The target is a bacterial GST N-terminal domain-containing protein.

Target sequence, whose residues are named without a prefix: MDLKLYYKETCPFCKKVLRFIEKKGIKDVELVDIKADEANEKYLIEKGGMDQVPCLFIDEKPMYESMDIIKFLDEKFQ

Starting antibody Fv, with heavy (H:) and light (L:) chains each numbered sequentially: VH: QVQLQESGPGLVKPSETLSLTCTVSGFPVSRDNWHWVRQAPGKGLEWLGVIRPFLSPLYNTPFTSRLTISVDTSKNQFSLKLSSVTAADTAVYYCARAHDEAFAHWGQGTLVTVSS VL: EIVLTQSPDFQSVTPKEKVTITCRASQSVGIALHWYQQKPDQSPKLLIKHAKTLLSGIPSRFSGSGSGTDFTLTINSLEAEDAATYYCQQGFNYPLTFGQGTKLEIK

The two are predicted to dock like this:
């Protein structure tokens, strides 16, 4: 299972997910900053279908909304 | 751009099942969160539930025993079924899509009247 | 469940006046508080998300403020077209909830 979280540092809902990952000690999620490289935002738009963060890609399929992302990660990494 | 349109019968008899469909245009229904919200005549907005990838549907507490939300990816639609309806279920039903749990996209709404 | 209480329930206002609508949450919602305008026989329209961020196309006379439990929607210099019902909504926790609404009428 390949997990990539697309985020930006100025987004409060992204920070909510990042704090959860840090607090739970989750290591198996790749963090992708959409402002660090233009290609990351292009991938988000092309594969996710919109320029919305946070977005968790689960085997290249998008999941939006910070509450749902946190619920999925909490269930996955109990 | 994403467009949502509700469809279904406008009249439902008491004790029967209210069934509505939301047709999604401009985005795959399999890739996002999809909500139902209703509004009784002259009343406020009431969130009913959400369906989204990788998680079971989530329903508002009063509706957990009566409400089913489902997706049909082949038609790019999601649906609501509300069983055992009463006059209290008379409302305008909206389908909606959230961004950061804020509803930027709404259908036009469809009035469903529960009456004999 | 997070209860949102709006004040006032109803307000009759004169054009050009400043209007303030408040929303109080029963527990902290951070900045996950959103404001909607609804005119008769229309779908709700998102005006402000995340307490203070105006959506594209919303007139600058609308503004939002607050965080945590106390939030305010302000209409600076009310226009006749602003007669509507206004709702706050929290997106912090499920179930998602709305305030009871504030109806604005023009004198």
């Amino acid at each position: 299972m390949d997990l990539k979280l697309y985020y930006k540092e100025t987004c409060p809902f992204c920070k909510k997910v990042l704090r959860f990952i840090e607090k739970k000690g989750i290591k198996d999620v790749e963090l992708v900053d959409i402002k660090a490289d233009e290609a990351n935002e292009k991938y988000l738009i092309e594969k996710g279908g919109m320029d919305q963060v946070p977005c968790l890609f689960i085997d290249e399929k998008p999941m939006y909304e910070s509450m749902d992302i946190i619920k999925f990660l909490d269930e996955k990494f109990q | 751009q994403v467009q949502l349109q509700e469809s279904g019968p406008g009249l439902v008899k008491p004790s029967e099942t209210l069934s509505l469909t939301c047709t999604v245009s401009g985005f795959p229904v399999s890739r996002d969160n999809w909500h139902w919200v209703r509004q009784a005549p002259g009343k406020g907005l009431e969130w009913l539930g959400v369906i989204r990838p990788f998680l079971s549907p989530l329903y508002n507490t009063p509706f957990t025993s009566r409400l089913t939300i489902s997706v049909d990816t082949s038609k790019n639609q999601f649906s609501l079924k509300l069983s055992s309806v009463t006059a209290a279920d008379t409302a305008v039903y909206y389908c909606a899509r959230a961004h950061d749990e804020a509803f930027a996209h709404w259908g036009q709404g469809t009035l469903v009247t529960v009456s004999s | 469940e997070i209860v949102l209480t709006q004040s006032p329930d109803f307000q009759s206002v004169t054009p050009k006046e400043k209007v303030t609508i408040t929303c109080r949450a029963s527990q902290s919602v951070g900045i996950a508080l959103h404001w909607y305008q609804q005119k008769p026989d229309q779908s709700p329209k998102l005006l402000i998300k995340h307490a203070k961020t105006l959506l594209s196309g919303i007139p600058s006379r609308f503004s939002g403020s607050g965080s945590g439990t106390d939030f305010t929607l302000t209409i600076n210099s009310l226009e006749a077209e602003d007669a509507a019902t206004y709702y706050c909504q929290q997106g912090f926790n499920y179930p998602l909830t709305f305030g009871q609404g504030t109806k604005l009428e023009i004198k």

All structures and binding effects here are computed predictions, so experiments might show something different.

## Round 1: H:F27N, H:N33E and L:F92N

H:F27 grazes the target's G48, G49 and M50, H:N33 lightly touches E65, and the backbone of L:F92 hydrogen-bonds to K16. What happens when both phenylalanines become asparagine and H:N33 becomes glutamate?

Predicted affinity falls sharply, and the starting sequence remains the working design. No reliable pose emerges, so the new contacts are unknown. An acid at H:33 might repel E65, but any of the three mutations could be responsible.

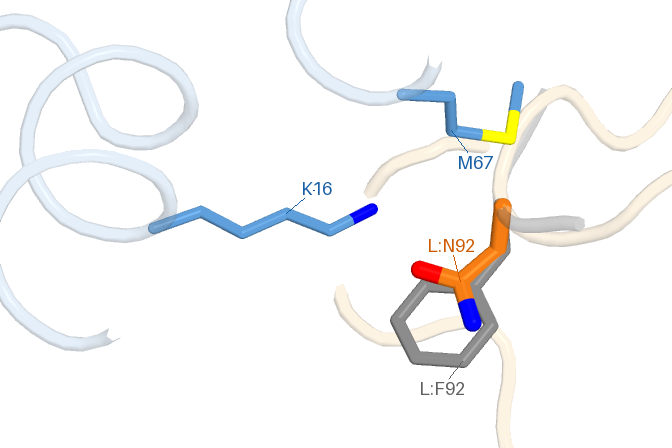
L:F92N is laid onto the earlier pose near K16 and M67, with the old side chain gray, the new one orange and target residues blue. Dashes in these pictures mark polar contacts in a single prediction; the discussion ignores those that don't recur across predictions.

## Round 2: L:F92D

L:F92, in CDR-L3, meets K16 through its backbone. How does aspartate fare in its place?

L:F92D is predicted to improve binding and enters the working design. The backbone hydrogen bond stays, and the side chain adds a salt bridge to K16. A polar residue probably suits this spot beside a lysine better than a hydrophobic ring, though the gain need not come from the charge.

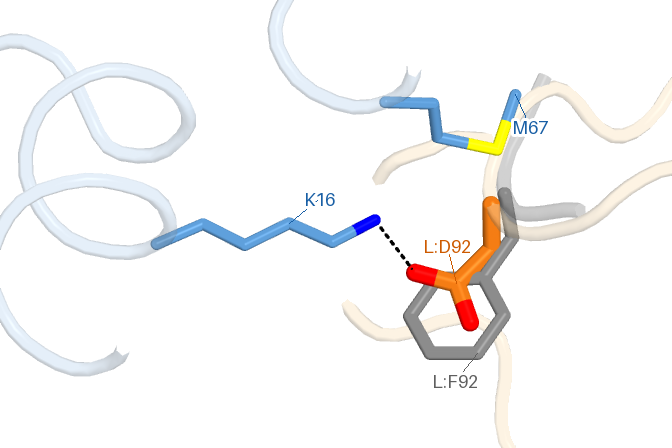
L:F92D is shown with the target's K16 and M67.

## Round 3: H:D32E, L:A32G and L:Y94F

H:D32 brushes M50 and Y64, L:A32 rests on F13, and L:Y94 lies against M67 and D68, hydrogen-bonding to the latter. What do three conservative mutations do here?

They are predicted to impair binding severely and are dropped. The variant cannot be placed on the target with confidence. Losing the methyl group beside F13 or the hydroxyl that reaches D68 may matter, as may lengthening the acid.

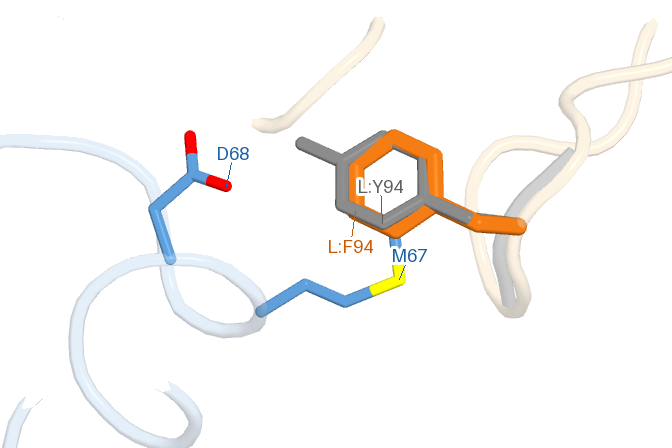
L:Y94F is overlaid on the earlier pose beside M67 and D68.

## Round 4: H:A98L, L:G91T and L:N93K

H:A98 in CDR-H3 only just reaches E65, while L:G91 and L:N93 skim M67. What follows when all three grow larger?

Predicted affinity rises greatly, and all three mutations are carried forward. H:L98 packs against E65, whereas L:T91 and L:K93 still make little contact with M67. Elsewhere, H:N33 gains a hydrogen bond to D68, H:H99 shifts its packing from Q52 to M50, and H:D32 comes near the like-charged E65. H:R97 loses its packing on M50, as does H:D100 on F13. The leucine may fill a gap, but this round cannot apportion the credit.

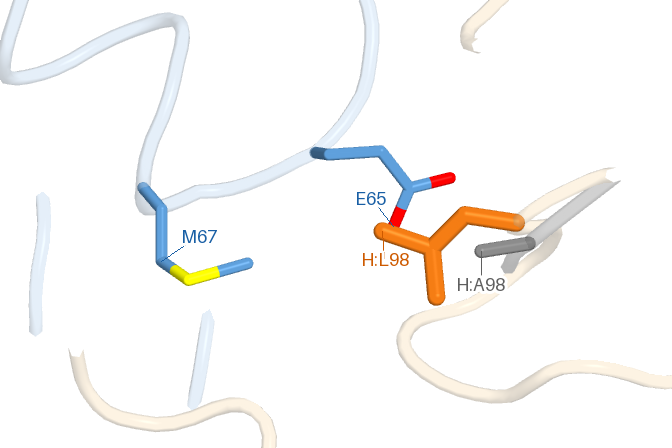
H:A98L is shown with the target's E65 and M67.

## Round 5: H:L55N

H:L55 in CDR-H2 nestles among M63, D68, K71 and F72. What is the effect of asparagine, similar in size but polar?

H:L55N is predicted to be highly damaging, so leucine stays. The asparagine makes only glancing contact with M63, D68, F72 and E75. The patch around M63 and F72 probably needs a hydrophobic partner, and an amide is costly to take out of water without hydrogen bonds in return.

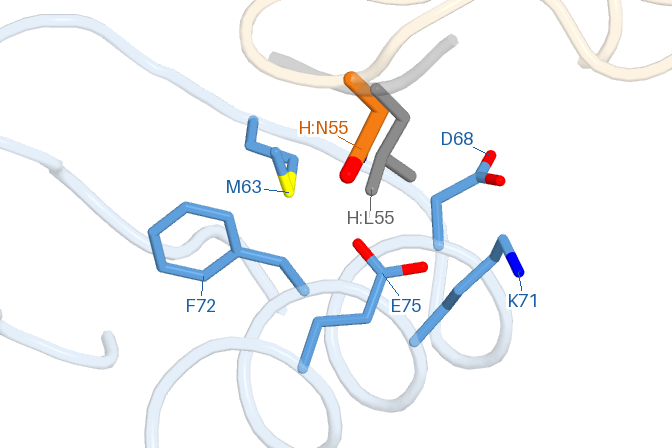
H:L55N appears among M63, D68, K71, F72 and E75.

## Round 6: L:Y94L

L:Y94 leans on M67 and D68 and hydrogen-bonds to D68. How does leucine compare?

Predicted affinity drops steeply, and the working design keeps tyrosine. Leucine still touches M67 but loses both interactions with D68. H:L98 and L:T91 now also pack against M67, which suggests that extra contact with the methionine cannot replace the tyrosine's ring and hydroxyl.

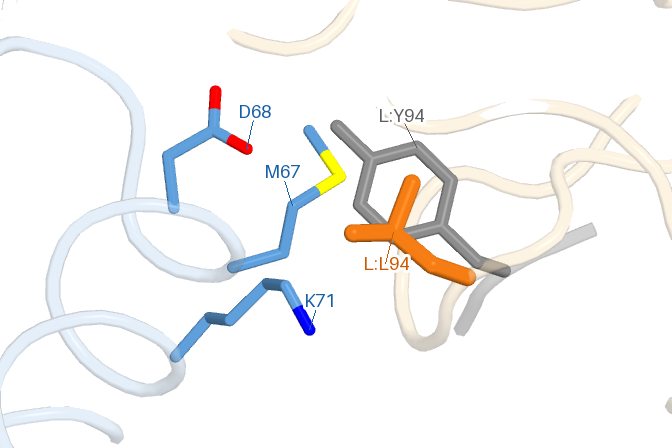
L:Y94L is drawn with M67, D68 and K71.

## Round 7: H:L98A

H:L98 sits against E65. What happens if it returns to alanine while L:T91 and L:K93 remain?

The reversal is predicted to impair binding and is not kept. Alanine scarcely reaches E65, so the leucine's bulk likely supplies useful packing. The loss is smaller than the gain in round 4, leaving room for a contribution from the light-chain mutations.

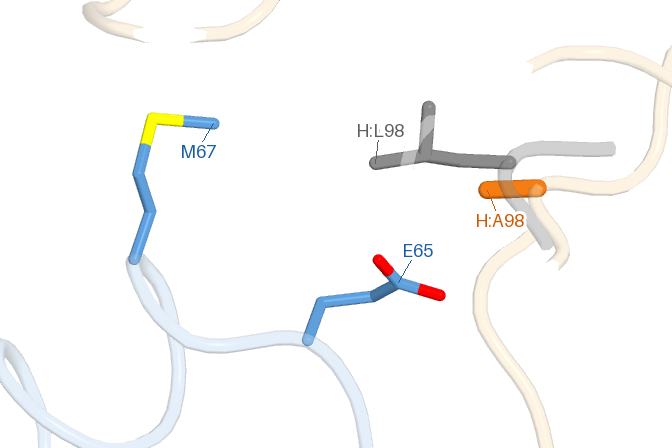
H:L98A is shown beside E65 and M67.

## Round 8: H:R31S, H:R97Y and L:Y94F

H:R31 lightly touches K47, P62 and Y64, H:R97 grazes M50, and L:Y94 engages M67 and D68. What comes of replacing both arginines and removing the tyrosine's hydroxyl?

The combination is predicted to be damaging, leaving the working design unchanged. H:S31 and H:Y97 make only faint contact with P62 and M50, respectively. L:F94 keeps M67 but lets go of D68, which also loses its hydrogen bond from H:N33. Leaving D68 with fewer partners is a plausible cause, although the arginine mutations may contribute.

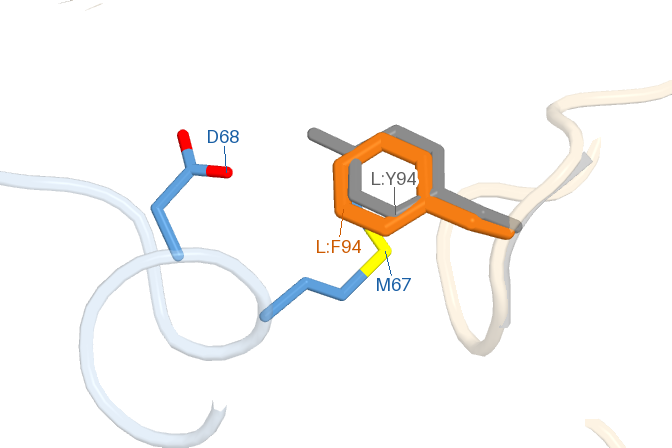
L:Y94F appears next to M67 and D68.

## Round 9: H:H99F

H:H99 in CDR-H3 rests on M50 and hydrogen-bonds to Q52. What does a nonpolar ring do there?

H:H99F is predicted to be tolerated, with no clear gain, so histidine stays. Phenylalanine packs against both M50 and Q52, and H:R97 settles on M50. The hydrogen bond to Q52 goes, along with those from H:N33 to D68 and from the H:D100 backbone to E65. Added packing may offset the lost polar contacts.

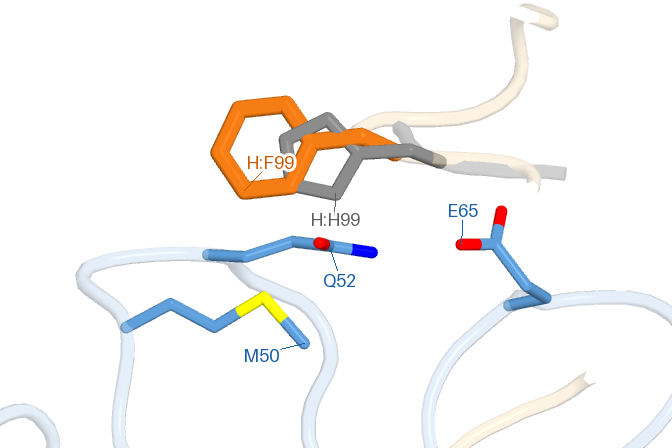
H:H99F is drawn with M50, Q52 and E65.

## Round 10: H:L55H, L:I31V and L:K93V

H:L55 contacts M63, D68, K71 and F72, L:I31 covers P12 and F13, and L:K93 brushes M67. How does the design respond to a histidine and two valines?

Predicted affinity falls a long way, and none of the mutations is kept. H:H55 packs against D68, K71 and F72 and hydrogen-bonds to the D68 backbone, but loses M63. L:V31 retains only P12, while L:V93 remains marginal at M67. A polar residue at H:55 is a likely culprit, given round 5, though the lost F13 contact could also count.

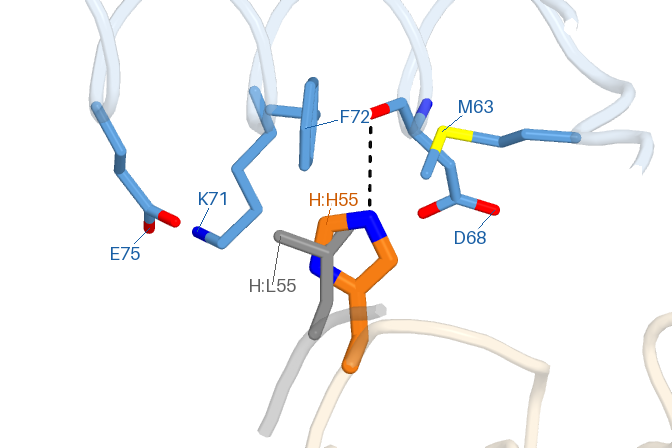
H:L55H is shown among M63, D68, K71, F72 and E75.

## Round 11: H:H99Y, L:I31V and L:Y94R

H:H99 meets M50 and Q52, L:I31 lies on P12 and F13, and L:Y94 holds M67 and D68. What do tyrosine, valine and arginine bring to these respective positions?

Together they are predicted to impair binding, and the working design stands. H:Y99 packs against M50, D51 and Q52 and hydrogen-bonds to D51. L:R94 forms salt bridges with E65 and D68 but gives up M67, and L:V31 loses F13. Contacts in CDR-H1 also shift, with H:N33 losing its bond to D68. The new polar interactions apparently do not repay what is lost, though no single mutation can be blamed.

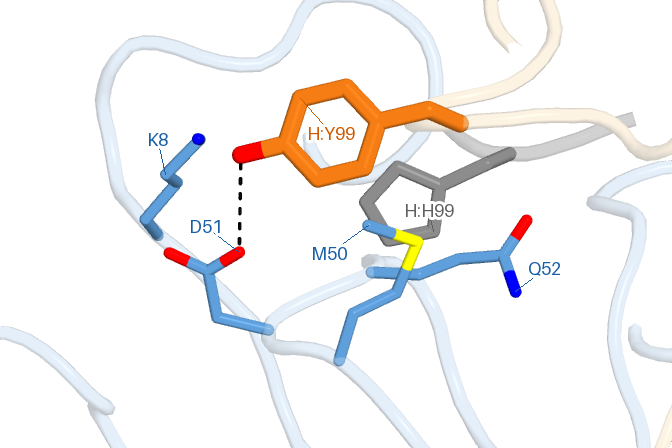
H:H99Y is shown near K8, M50, D51 and Q52, with the old binder laid onto the new pose.

## Round 12: H:E101L

H:E101 touches F13 and hydrogen-bonds to S66. Its backbone bonds to E65, whose negative charge lies close to its own. What happens when leucine takes over?

Predicted affinity falls, so glutamate is retained. Leucine packs against F13, E65 and M67 and keeps the backbone bond, but loses the hydrogen bonds to the side chain and backbone of S66. Those bonds seem to be worth more than extra packing and relief from charge repulsion.

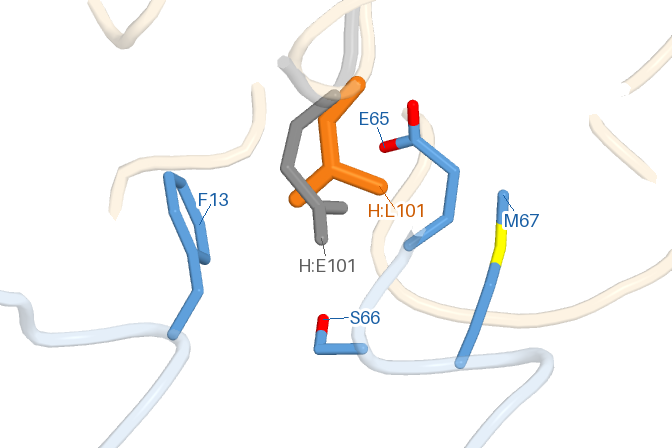
H:E101L appears with F13, E65, S66 and M67.

## Round 13: H:R31Y and H:D32S

In CDR-H1, H:R31 skims K47, P62 and Y64, while H:D32 sits near the similarly charged E65. What is the result of making both neutral?

The pair is predicted to be advantageous and joins the working design. H:Y31 packs against P62, and H:S32 has no lasting target contact. Aromatic rings often sit well on proline, and removing the acid may ease repulsion from E65. Either or both could explain the gain.

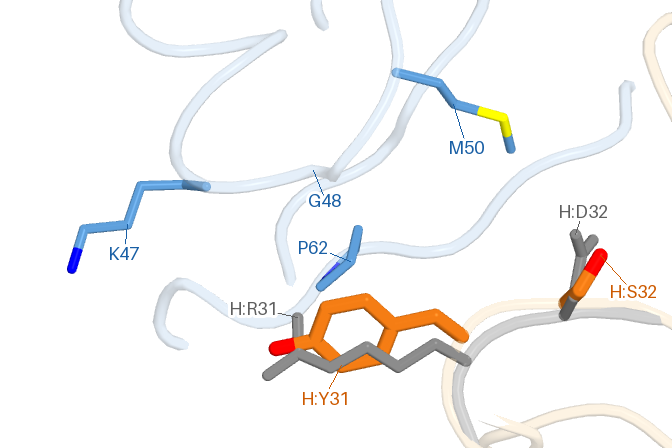
H:R31Y and H:D32S are drawn with K47, G48, M50 and P62.

## Round 14: L:D92E

L:D92 holds K16 through a backbone hydrogen bond and a salt bridge. Does the length of the acid matter?

Predicted affinity is about the same, and aspartate stays. Glutamate makes both interactions, probably because the flexible lysine can accommodate the extra reach.

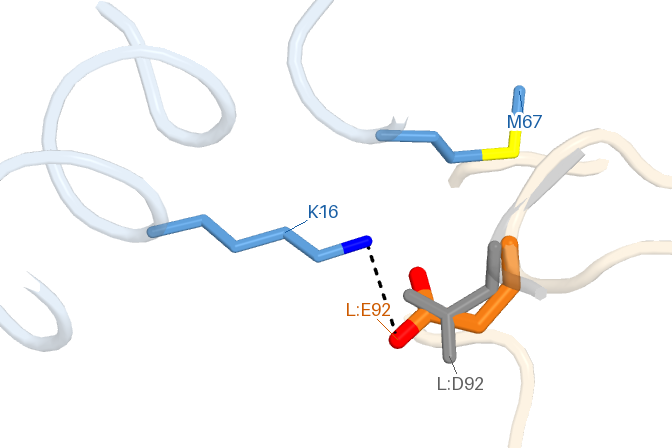
L:D92E is shown beside K16 and M67.

## Round 15: L:D92S

L:D92 pairs its negative charge with K16. How does uncharged serine fare?

L:D92S is predicted to be tolerated, with little change either way, and the working design keeps aspartate. The salt bridge disappears while the backbone hydrogen bond survives. This suggests that the gain in round 2 owes more to replacing phenylalanine with a polar residue than to pairing charges.

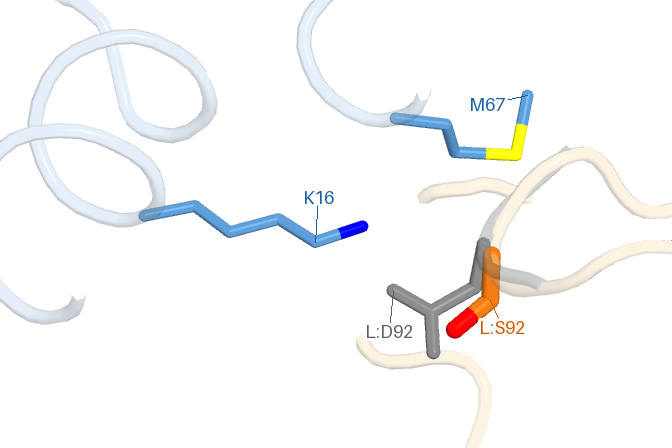
L:D92S appears with K16 and M67.

## Round 16: H:L98N and L:A32I

H:L98 presses on E65, and L:A32 on F13. What happens when the first turns polar and the second grows bulkier?

The two mutations are predicted to be very damaging, and neither is adopted. Both new residues keep those partners, but L:I31 loses P12 and F13, and L:D92 loses its backbone bond to K16. Isoleucine may push the light chain away from this helix, and asparagine may be a poorer fit at H:98. Their effects cannot be separated.

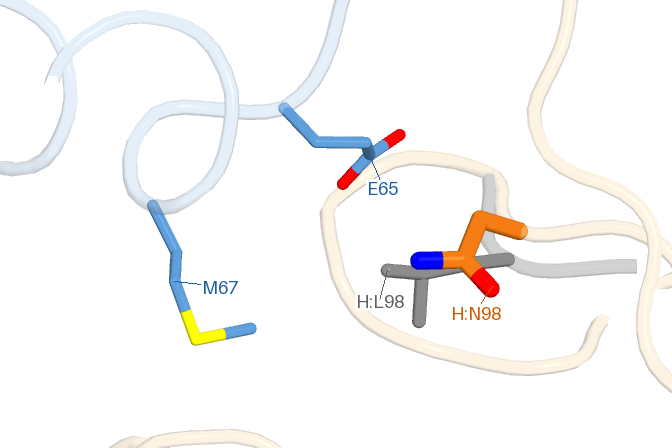
H:L98N is drawn with E65 and M67.

## What does this target want from a binder?

The best design overall is the working design from round 13, with predicted binding far better than that of the start. It carries H:R31Y, H:D32S, H:A98L, L:G91T, L:F92D and L:N93K.

Its sequence is: VH: QVQLQESGPGLVKPSETLSLTCTVSGFPVSYSNWHWVRQAPGKGLEWLGVIRPFLSPLYNTPFTSRLTISVDTSKNQFSLKLSSVTAADTAVYYCARLHDEAFAHWGQGTLVTVSS VL: EIVLTQSPDFQSVTPKEKVTITCRASQSVGIALHWYQQKPDQSPKLLIKHAKTLLSGIPSRFSGSGSGTDFTLTINSLEAEDAATYYCQQTDKYPLTFGQGTKLEIK

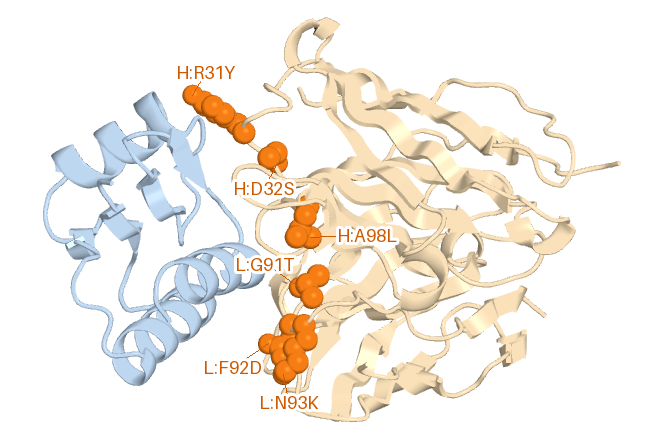
The whole final complex shows the target in pale blue and the binder in pale orange, with side chains that differ from the start as orange spheres.

The predictions favor hydrophobic side chains on the patch around M63 and F72, supplied by H:F54 and H:L55. Nearby, D68 takes a salt bridge from H:R52 and hydrogen bonds from H:N33 and L:Y94, whose ring also covers M67. In CDR-H3, they favor leucine at H:98 against E65 and glutamate at H:101 bonding to S66. Tyrosine at H:31, against P62, and serine at H:32 are favored as a pair.

There is more freedom at H:99, where histidine and phenylalanine fare alike, and at L:92, where aspartate, glutamate and serine all keep the backbone bond to K16.

The predictions argue against a polar residue at H:55, replacing L:Y94, shrinking H:L98, or trading the hydrogen bonds of H:E101 for hydrophobic packing. They also favor keeping L:I31 and the small L:A32 against the P12 and F13 surface, although that evidence comes only from combined mutations.